Biochemist: The target is a DUF5082 domain-containing protein from Listeria, with the sequence: MDEQMKKQQKSIYESKKRRLNAKSSTCGSCIADLKKAHTNLEAKIRDWETHKSKVYTGITGEIFVQNVFEGVVARELSKEFPESVKVMDDNITKAKEICNEVNQQIQSLQSLQSIINVDINSINNKIANL

The starting minibinder, 69 residues long, is: SELDKAEEALEKALDKLKDSYEKSRKAAKNKESNKKIEKEFKDVLKKIKDINKAFEEVIKAAREFISKF

Backbone model:
């Protein structure tokens, strides 16, 4: 391979390497944003579970168990309250699923970064053998 | 961000539930009229529904945030 062809090939490899480095940097920024969102959402879920436990347990233990509230209103509340609690529990479950999805996306981006780094190293070896 | 706004709205809704629950508990403990107790407990149910709606917005905003990646 003559010197002009080696020079052209090196320029092609360096251009590809620049694009790979840009993709890796983008992955790093996305990972940082996702980690921040995960930490924030996880903290909110813990707060929400704490408030739910204190409020709903208190309502059940004081209002329904002690027969403070009887008659037609008690029958309607006995039906509506468990349904409302179930919706709240379902939403907590959905939020925990979102936390798992964020973690899976972080792991996918970290794996992509590892693949990009292997490709950069392969290009570096190809350049060195010109 | 839209996720930060949605999470703040959820926290405010939780505070309103806490206030509504304390009013309901106080009315029941003081043996106020059945009409008053019913009103306060229905307000607790409304606040629970408000929280569930606010949380649905948090879930929506979180999914939109993830979709950028």

Where does it sit?

Structural biologist: Its two helices lie along a mostly helical surface. Helix 1 runs past the target's Lys44, Trp48 and Val55, while helix 2 follows a largely hydrophobic strip that includes the target's Phe81, Met88 and Ile98. All the structures and binding effects here are computed, with none measured.

Biochemist: What does Y21L do to the binder?

Structural biologist: It is expected to reduce affinity, so the starting design remains the current lead. Tyr21, in helix 1, rests against the target's Val55, Gly58 and Ile59. The leucine design cannot be placed reliably on the target, so its contacts are unknown. Perhaps a broad ring covers the surface around that glycine better than a branched side chain can.

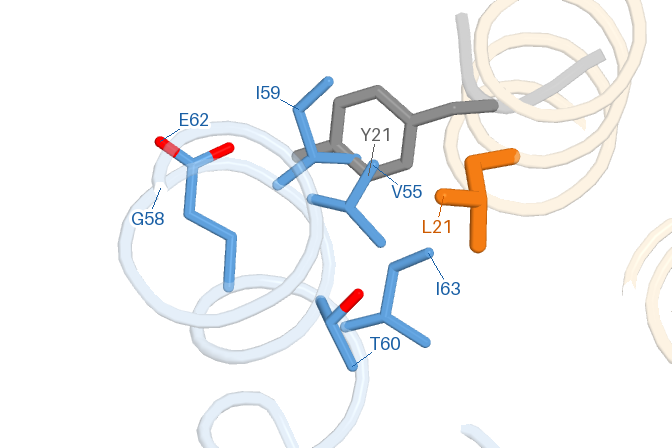
Y21L near target Val55, Gly58 and Ile59, with the old side chain gray, the new one orange and target residues blue. Each close-up shows one of several predicted models, with close polar atoms joined by dashes; only those that persist from model to model count as bonds in the text.

Biochemist: And E38K, in helix 2?

Structural biologist: Predicted affinity hardly moves, and Glu38 stays. Glutamate leans on the target's Val73, whereas lysine finds no lasting partner. That contact seems dispensable.

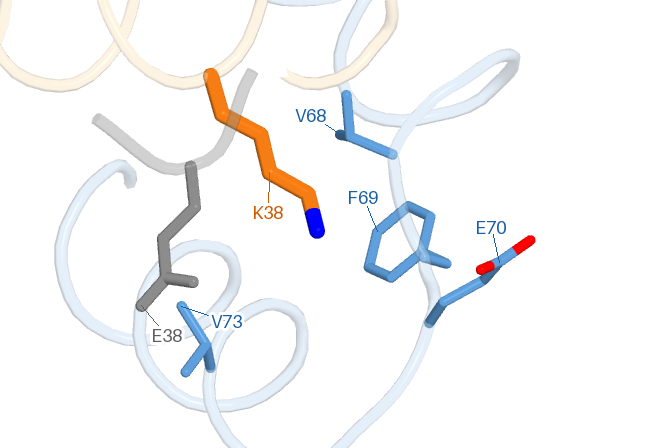
E38K beside target Val68, Phe69, Glu70 and Val73.

Biochemist: How does K18D fare?

Structural biologist: It is expected to enhance affinity greatly, and this design becomes the current lead. Lys18, in helix 1, has no stable contact, but aspartate hydrogen-bonds to the target's His51. Elsewhere, binder Asn52 gains hydrogen bonds to the target backbone at Ser84 and Met88, and Leu45 reaches target Glu80, though Tyr21 leaves target Val55. With the target's Lys54 also nearby, a negative charge probably suits this spot much better than a positive one.

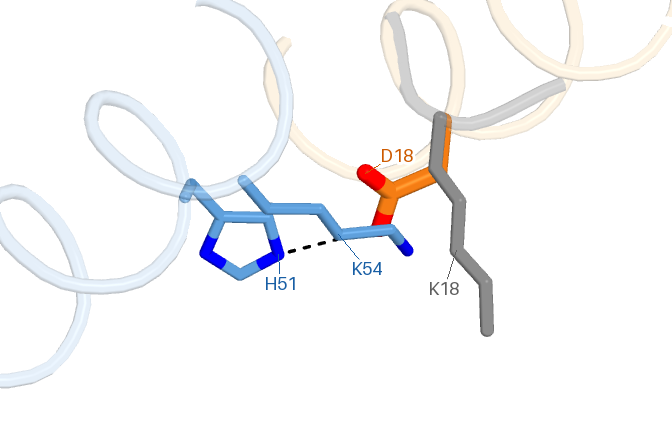
K18D with target His51 and Lys54.

Biochemist: What about A28H?

Structural biologist: No real change in affinity is expected, so alanine is retained. Ala28, in helix 1, only grazes the target's Ile63 and Gln66. Histidine settles against both and hydrogen-bonds to Gln66, but binder Asn52 loses its packing with target Met88. The gains and the loss may cancel.

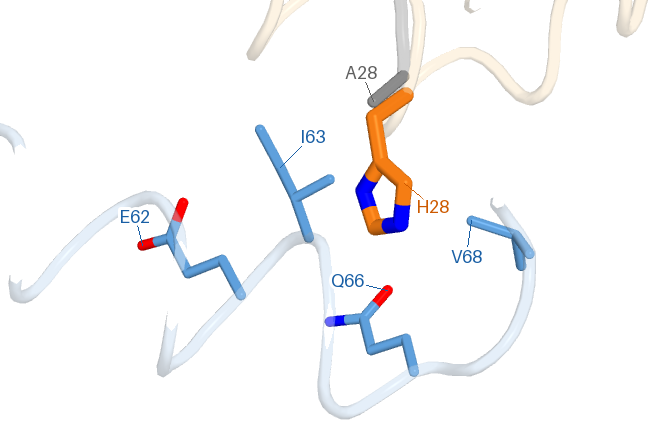
A28H next to target Ile63 and Gln66.

Biochemist: What happens with V58R?

Structural biologist: This mutation is expected to reduce affinity and is left behind. Val58, in helix 2, lightly touches the target's Trp48. Arginine only brushes that ring and target Leu41, while binder Leu14 loses its hold on Trp48. A long, charged side chain may disturb this hydrophobic patch.

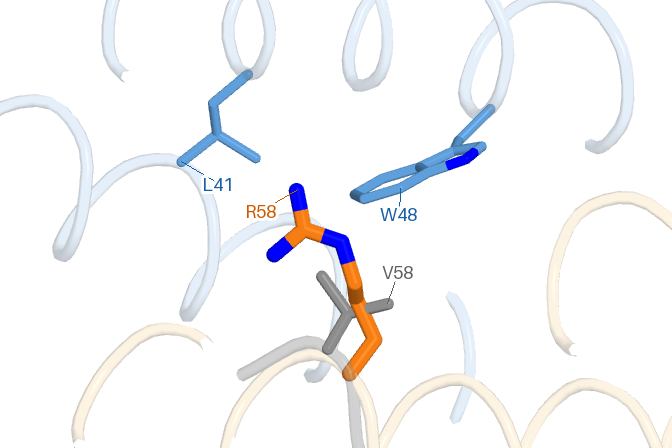
V58R with target Leu41 and Trp48.

Biochemist: And I51V?

Structural biologist: Valine is expected to enhance affinity, and it joins Asp18 in the current lead. Ile51, in helix 2, presses against the target's Met88, which valine, one carbon smaller, only skims. Some distance away, binder Glu7 gains packing against target Lys44. These contacts do not clearly explain the benefit.

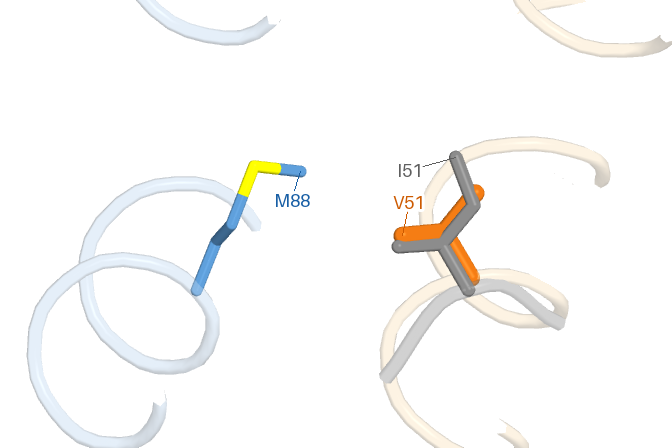
I51V beside target Met88.

Biochemist: What comes of E7G?

Structural biologist: Reduced affinity is expected, so Glu7 stays. Near the start of helix 1, it hydrogen-bonds to the target's Asn40 and lies along Lys44, whereas glycine keeps only a faint touch on that lysine. Binder Leu10 and Ile59 also lose target Trp48 and Ala95, respectively, although binder Glu11, Ile48 and Val51 pick up contacts. Glycine probably costs both local packing and helix stability.

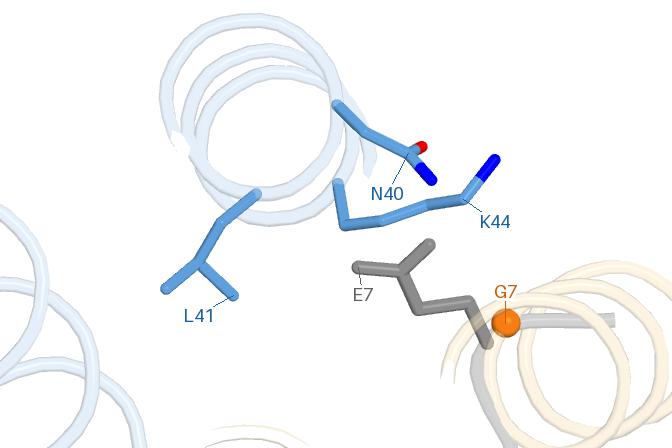
E7G near target Asn40, Leu41 and Lys44.

Biochemist: How does V51L compare?

Structural biologist: It is predicted to bind about as well, and the current lead keeps valine. Both side chains make only glancing contact with target Met88. Binder Asn52 loses its packing and hydrogen bond there, while Ile59 trades target Ala95 for Asn91 and Phe65 gains target Asp33. Since leucine is as large as isoleucine, shape may matter more than size at position 51.

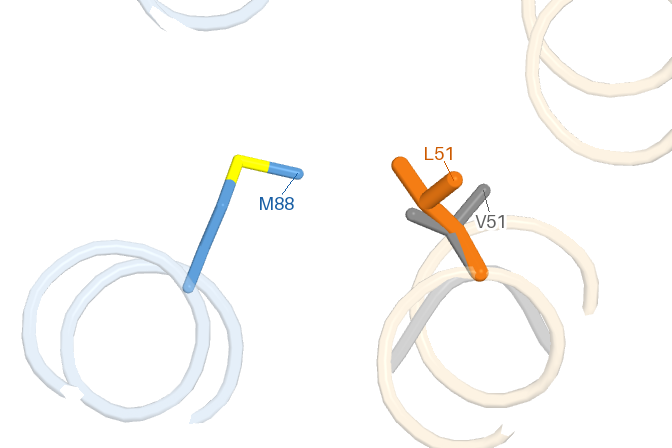
V51L with target Met88.

Biochemist: What does I66L do?

Structural biologist: It is expected to enhance affinity and is carried forward. Near the end of helix 2, isoleucine contacts the target's Ile98 and Val102, while leucine contacts Glu101 and Val102. Binder Phe41 gains target Ile63, and the binder's Phe69 loses packing against target Gln105. Leucine branches farther from the backbone and generally favors helices more, either of which could help here.

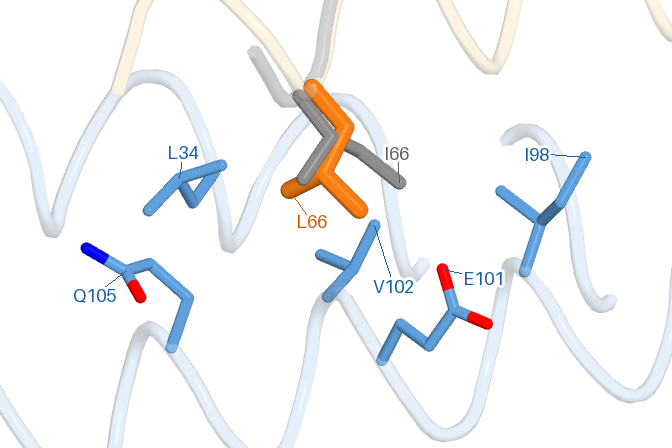
I66L among target Ile98, Glu101, Val102 and Gln105.

Biochemist: And F55G?

Structural biologist: Enhanced affinity is expected, making this design the current lead. Phe55, in helix 2, sits against the target's Trp48, Asn91 and Ile92, and glycine scarcely reaches the first two. Yet binder Leu14 now meets target Trp48, and Tyr21 adds target Lys54 and Val55. The costs are the hydrogen bonds from Glu7 to target Asn40 and from Asp18 to target His51, plus Phe41's contact with target Ile63. Removing the ring may let helix 1 seat more closely, outweighing glycine's usual penalty in a helix.

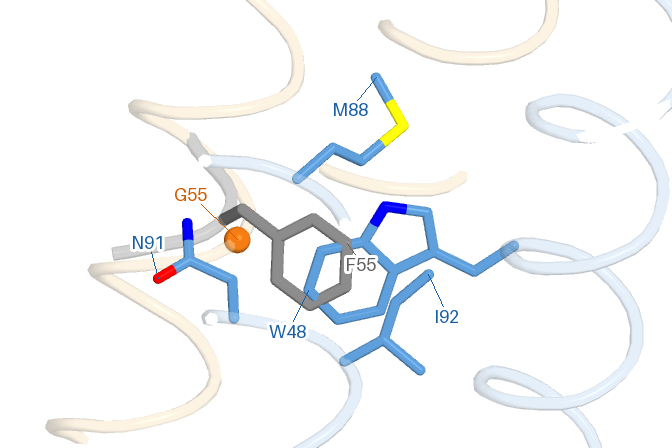
F55G facing target Trp48, Met88, Asn91 and Ile92.

Biochemist: What about E38M?

Structural biologist: Affinity is expected to stay about level, so the mutation is not kept. In the current lead, Glu38 just brushes the target's Ala74 and Leu77. Methionine nestles against the target's Val68, Phe69 and Ala74, and binder Lys49 gains target Glu80, but Leu45 loses target Leu77. With lysine also making little difference, position 38 looks tolerant.

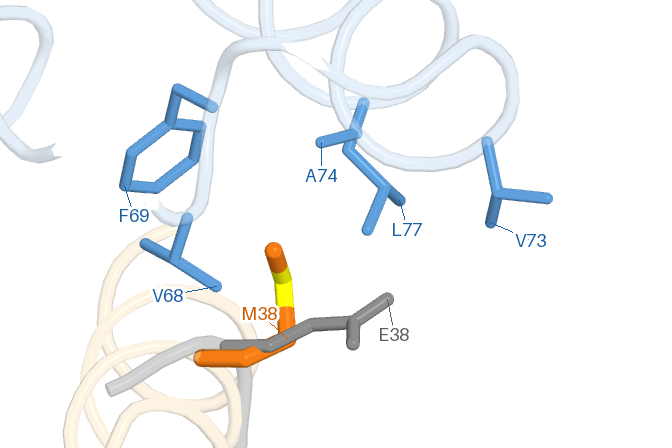
E38M near target Val68, Phe69, Ala74 and Leu77.

Biochemist: How does E7Y turn out?

Structural biologist: The computed affinity is much the same, and glutamate remains. Glu7 lies against the target's Asn40 and Lys44, and tyrosine against Leu41 and Lys44. Taken with the glycine design, this suggests that having a side chain to rest on the lysine matters more than its charge.

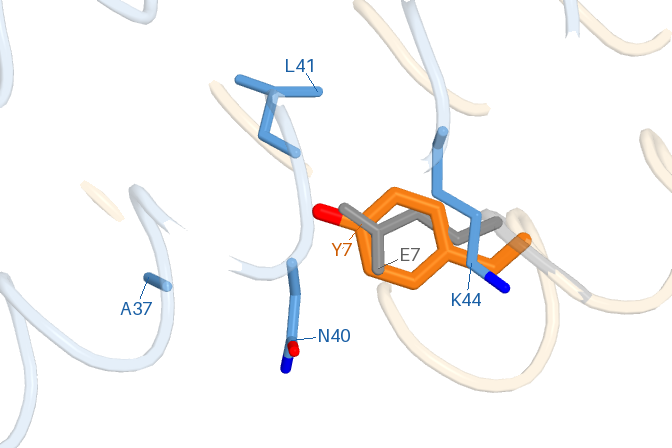
E7Y alongside target Asn40, Leu41 and Lys44.

Biochemist: And F69H, at the binder's C-terminus?

Structural biologist: Little effect on affinity is expected, and the current lead is unchanged. Phenylalanine covers the target's Cys30, Asp33 and Leu34. Histidine keeps Cys30 and Leu34 and hydrogen-bonds to Asp33, while the backbone hydrogen bond to target Gln105 persists. Binder Phe65 also gains target Asp33 and Leu34, perhaps compensating for the more polar ring.

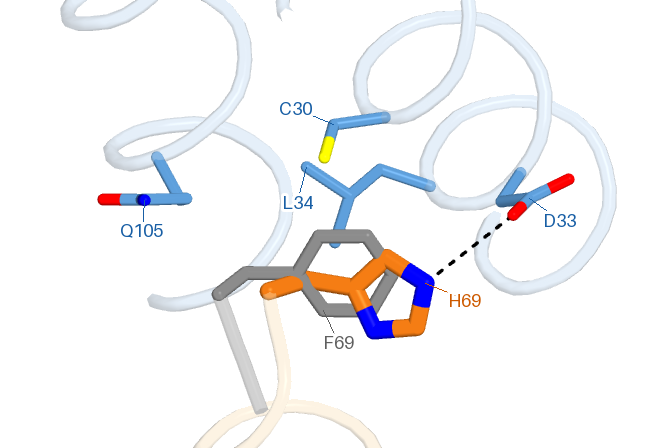
F69H with target Cys30, Asp33, Leu34 and Gln105.

Biochemist: What is the effect of D15S?

Structural biologist: Essentially none on predicted affinity, so Asp15 stays in helix 1. Aspartate hardly reaches the target's His51, and serine has no consistent contact, as might be expected at the edge of an interface.

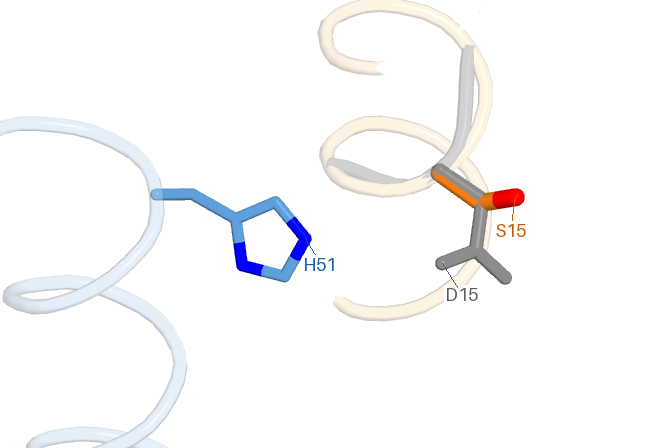
D15S near target His51.

Biochemist: How about R63F?

Structural biologist: Affinity is expected to hold steady, and arginine is retained. Arg63, in helix 2, rests on the target's Ile98, which phenylalanine only grazes. A more hydrophobic side chain apparently offers little unless it can lie against its partner.

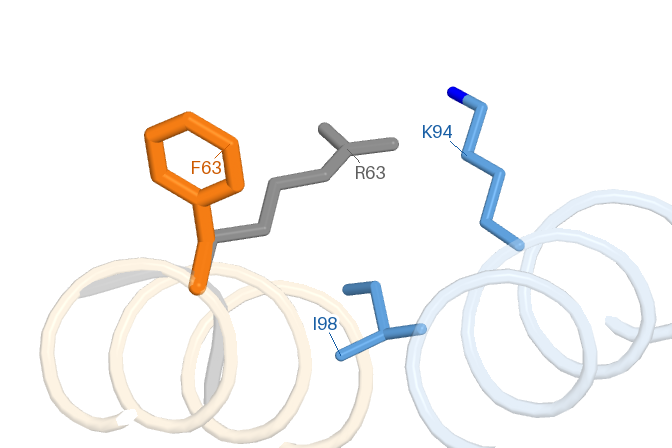
R63F beside target Lys94 and Ile98.

Biochemist: What does L17N change?

Structural biologist: Modelled affinity is similar, so the current lead keeps leucine. Leu17, in helix 1, contacts the target's Val55. Asparagine instead packs against target His51 and hydrogen-bonds to it, while binder Val51 loses target Trp48. It looks like an even exchange of hydrophobic for polar contact.

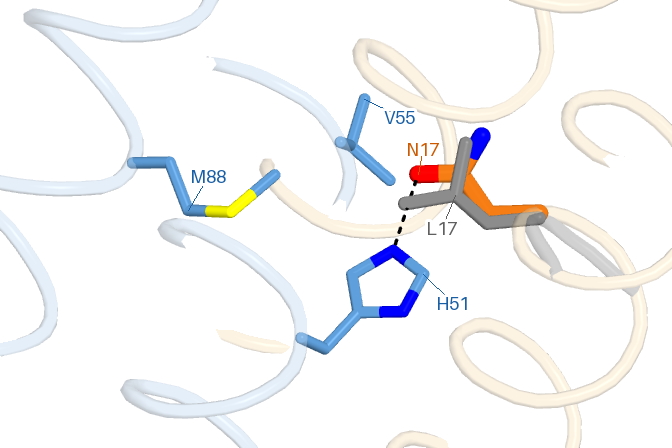
L17N with target His51, Val55 and Met88.

Biochemist: And V44L?

Structural biologist: It is expected to leave affinity about where it is, and is not adopted. Val44, in helix 2, sits just within reach of the target's Val55 and Ile59. Leucine engages both, and binder Leu14 adds target Asp47. The contacts do not explain why this extra packing brings no benefit.

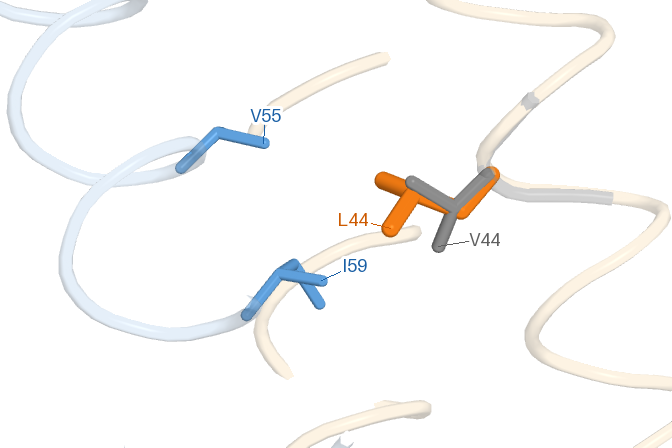
V44L next to target Val55 and Ile59.

Biochemist: Which design ranks highest overall?

Structural biologist: The one carrying K18D+I51V+F55G+I66L, a combination expected to enhance affinity greatly over the starting design. Its interface is predicted with confidence, and its sequence is: SELDKAEEALEKALDKLDDSYEKSRKAAKNKESNKKIEKEFKDVLKKIKDVNKAGEEVIKAAREFLSKF

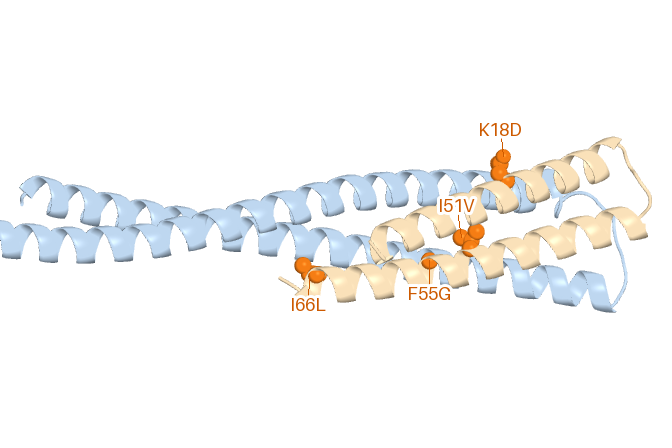
The whole complex, with the target pale blue, the binder pale orange and the side chains changed by K18D+I51V+F55G+I66L as orange spheres.

Biochemist: So what does this target want from a binder?

Structural biologist: The predictions favor a long hydrophobic face edged with complementary charges. On helix 1, Leu10 and Leu14 meet target Trp48, and the aromatic Tyr21 covers target Val55, Gly58 and Ile59. Aspartate is strongly preferred to lysine at position 18. In the top design it touches target His51 and, like binder Glu22, forms a salt bridge with target Lys54. Position 7 accepts glutamate or tyrosine against target Lys44.

On helix 2, Phe41, Leu45 and Ile48 surround target Phe81, Asn52 hydrogen-bonds to the target backbone, and Ile59 meets target Ile98, though no mutation tests these positions. The models prefer valine or leucine at 51, glycine over phenylalanine at 55, and leucine over isoleucine at 66. They disfavor leucine at 21, glycine at 7 and arginine at 58. Extra contacts at 28, 38 and 44 bring no predicted gain, which suggests that matching charge near target Lys54 and avoiding crowding near target Trp48 count for more than added bulk.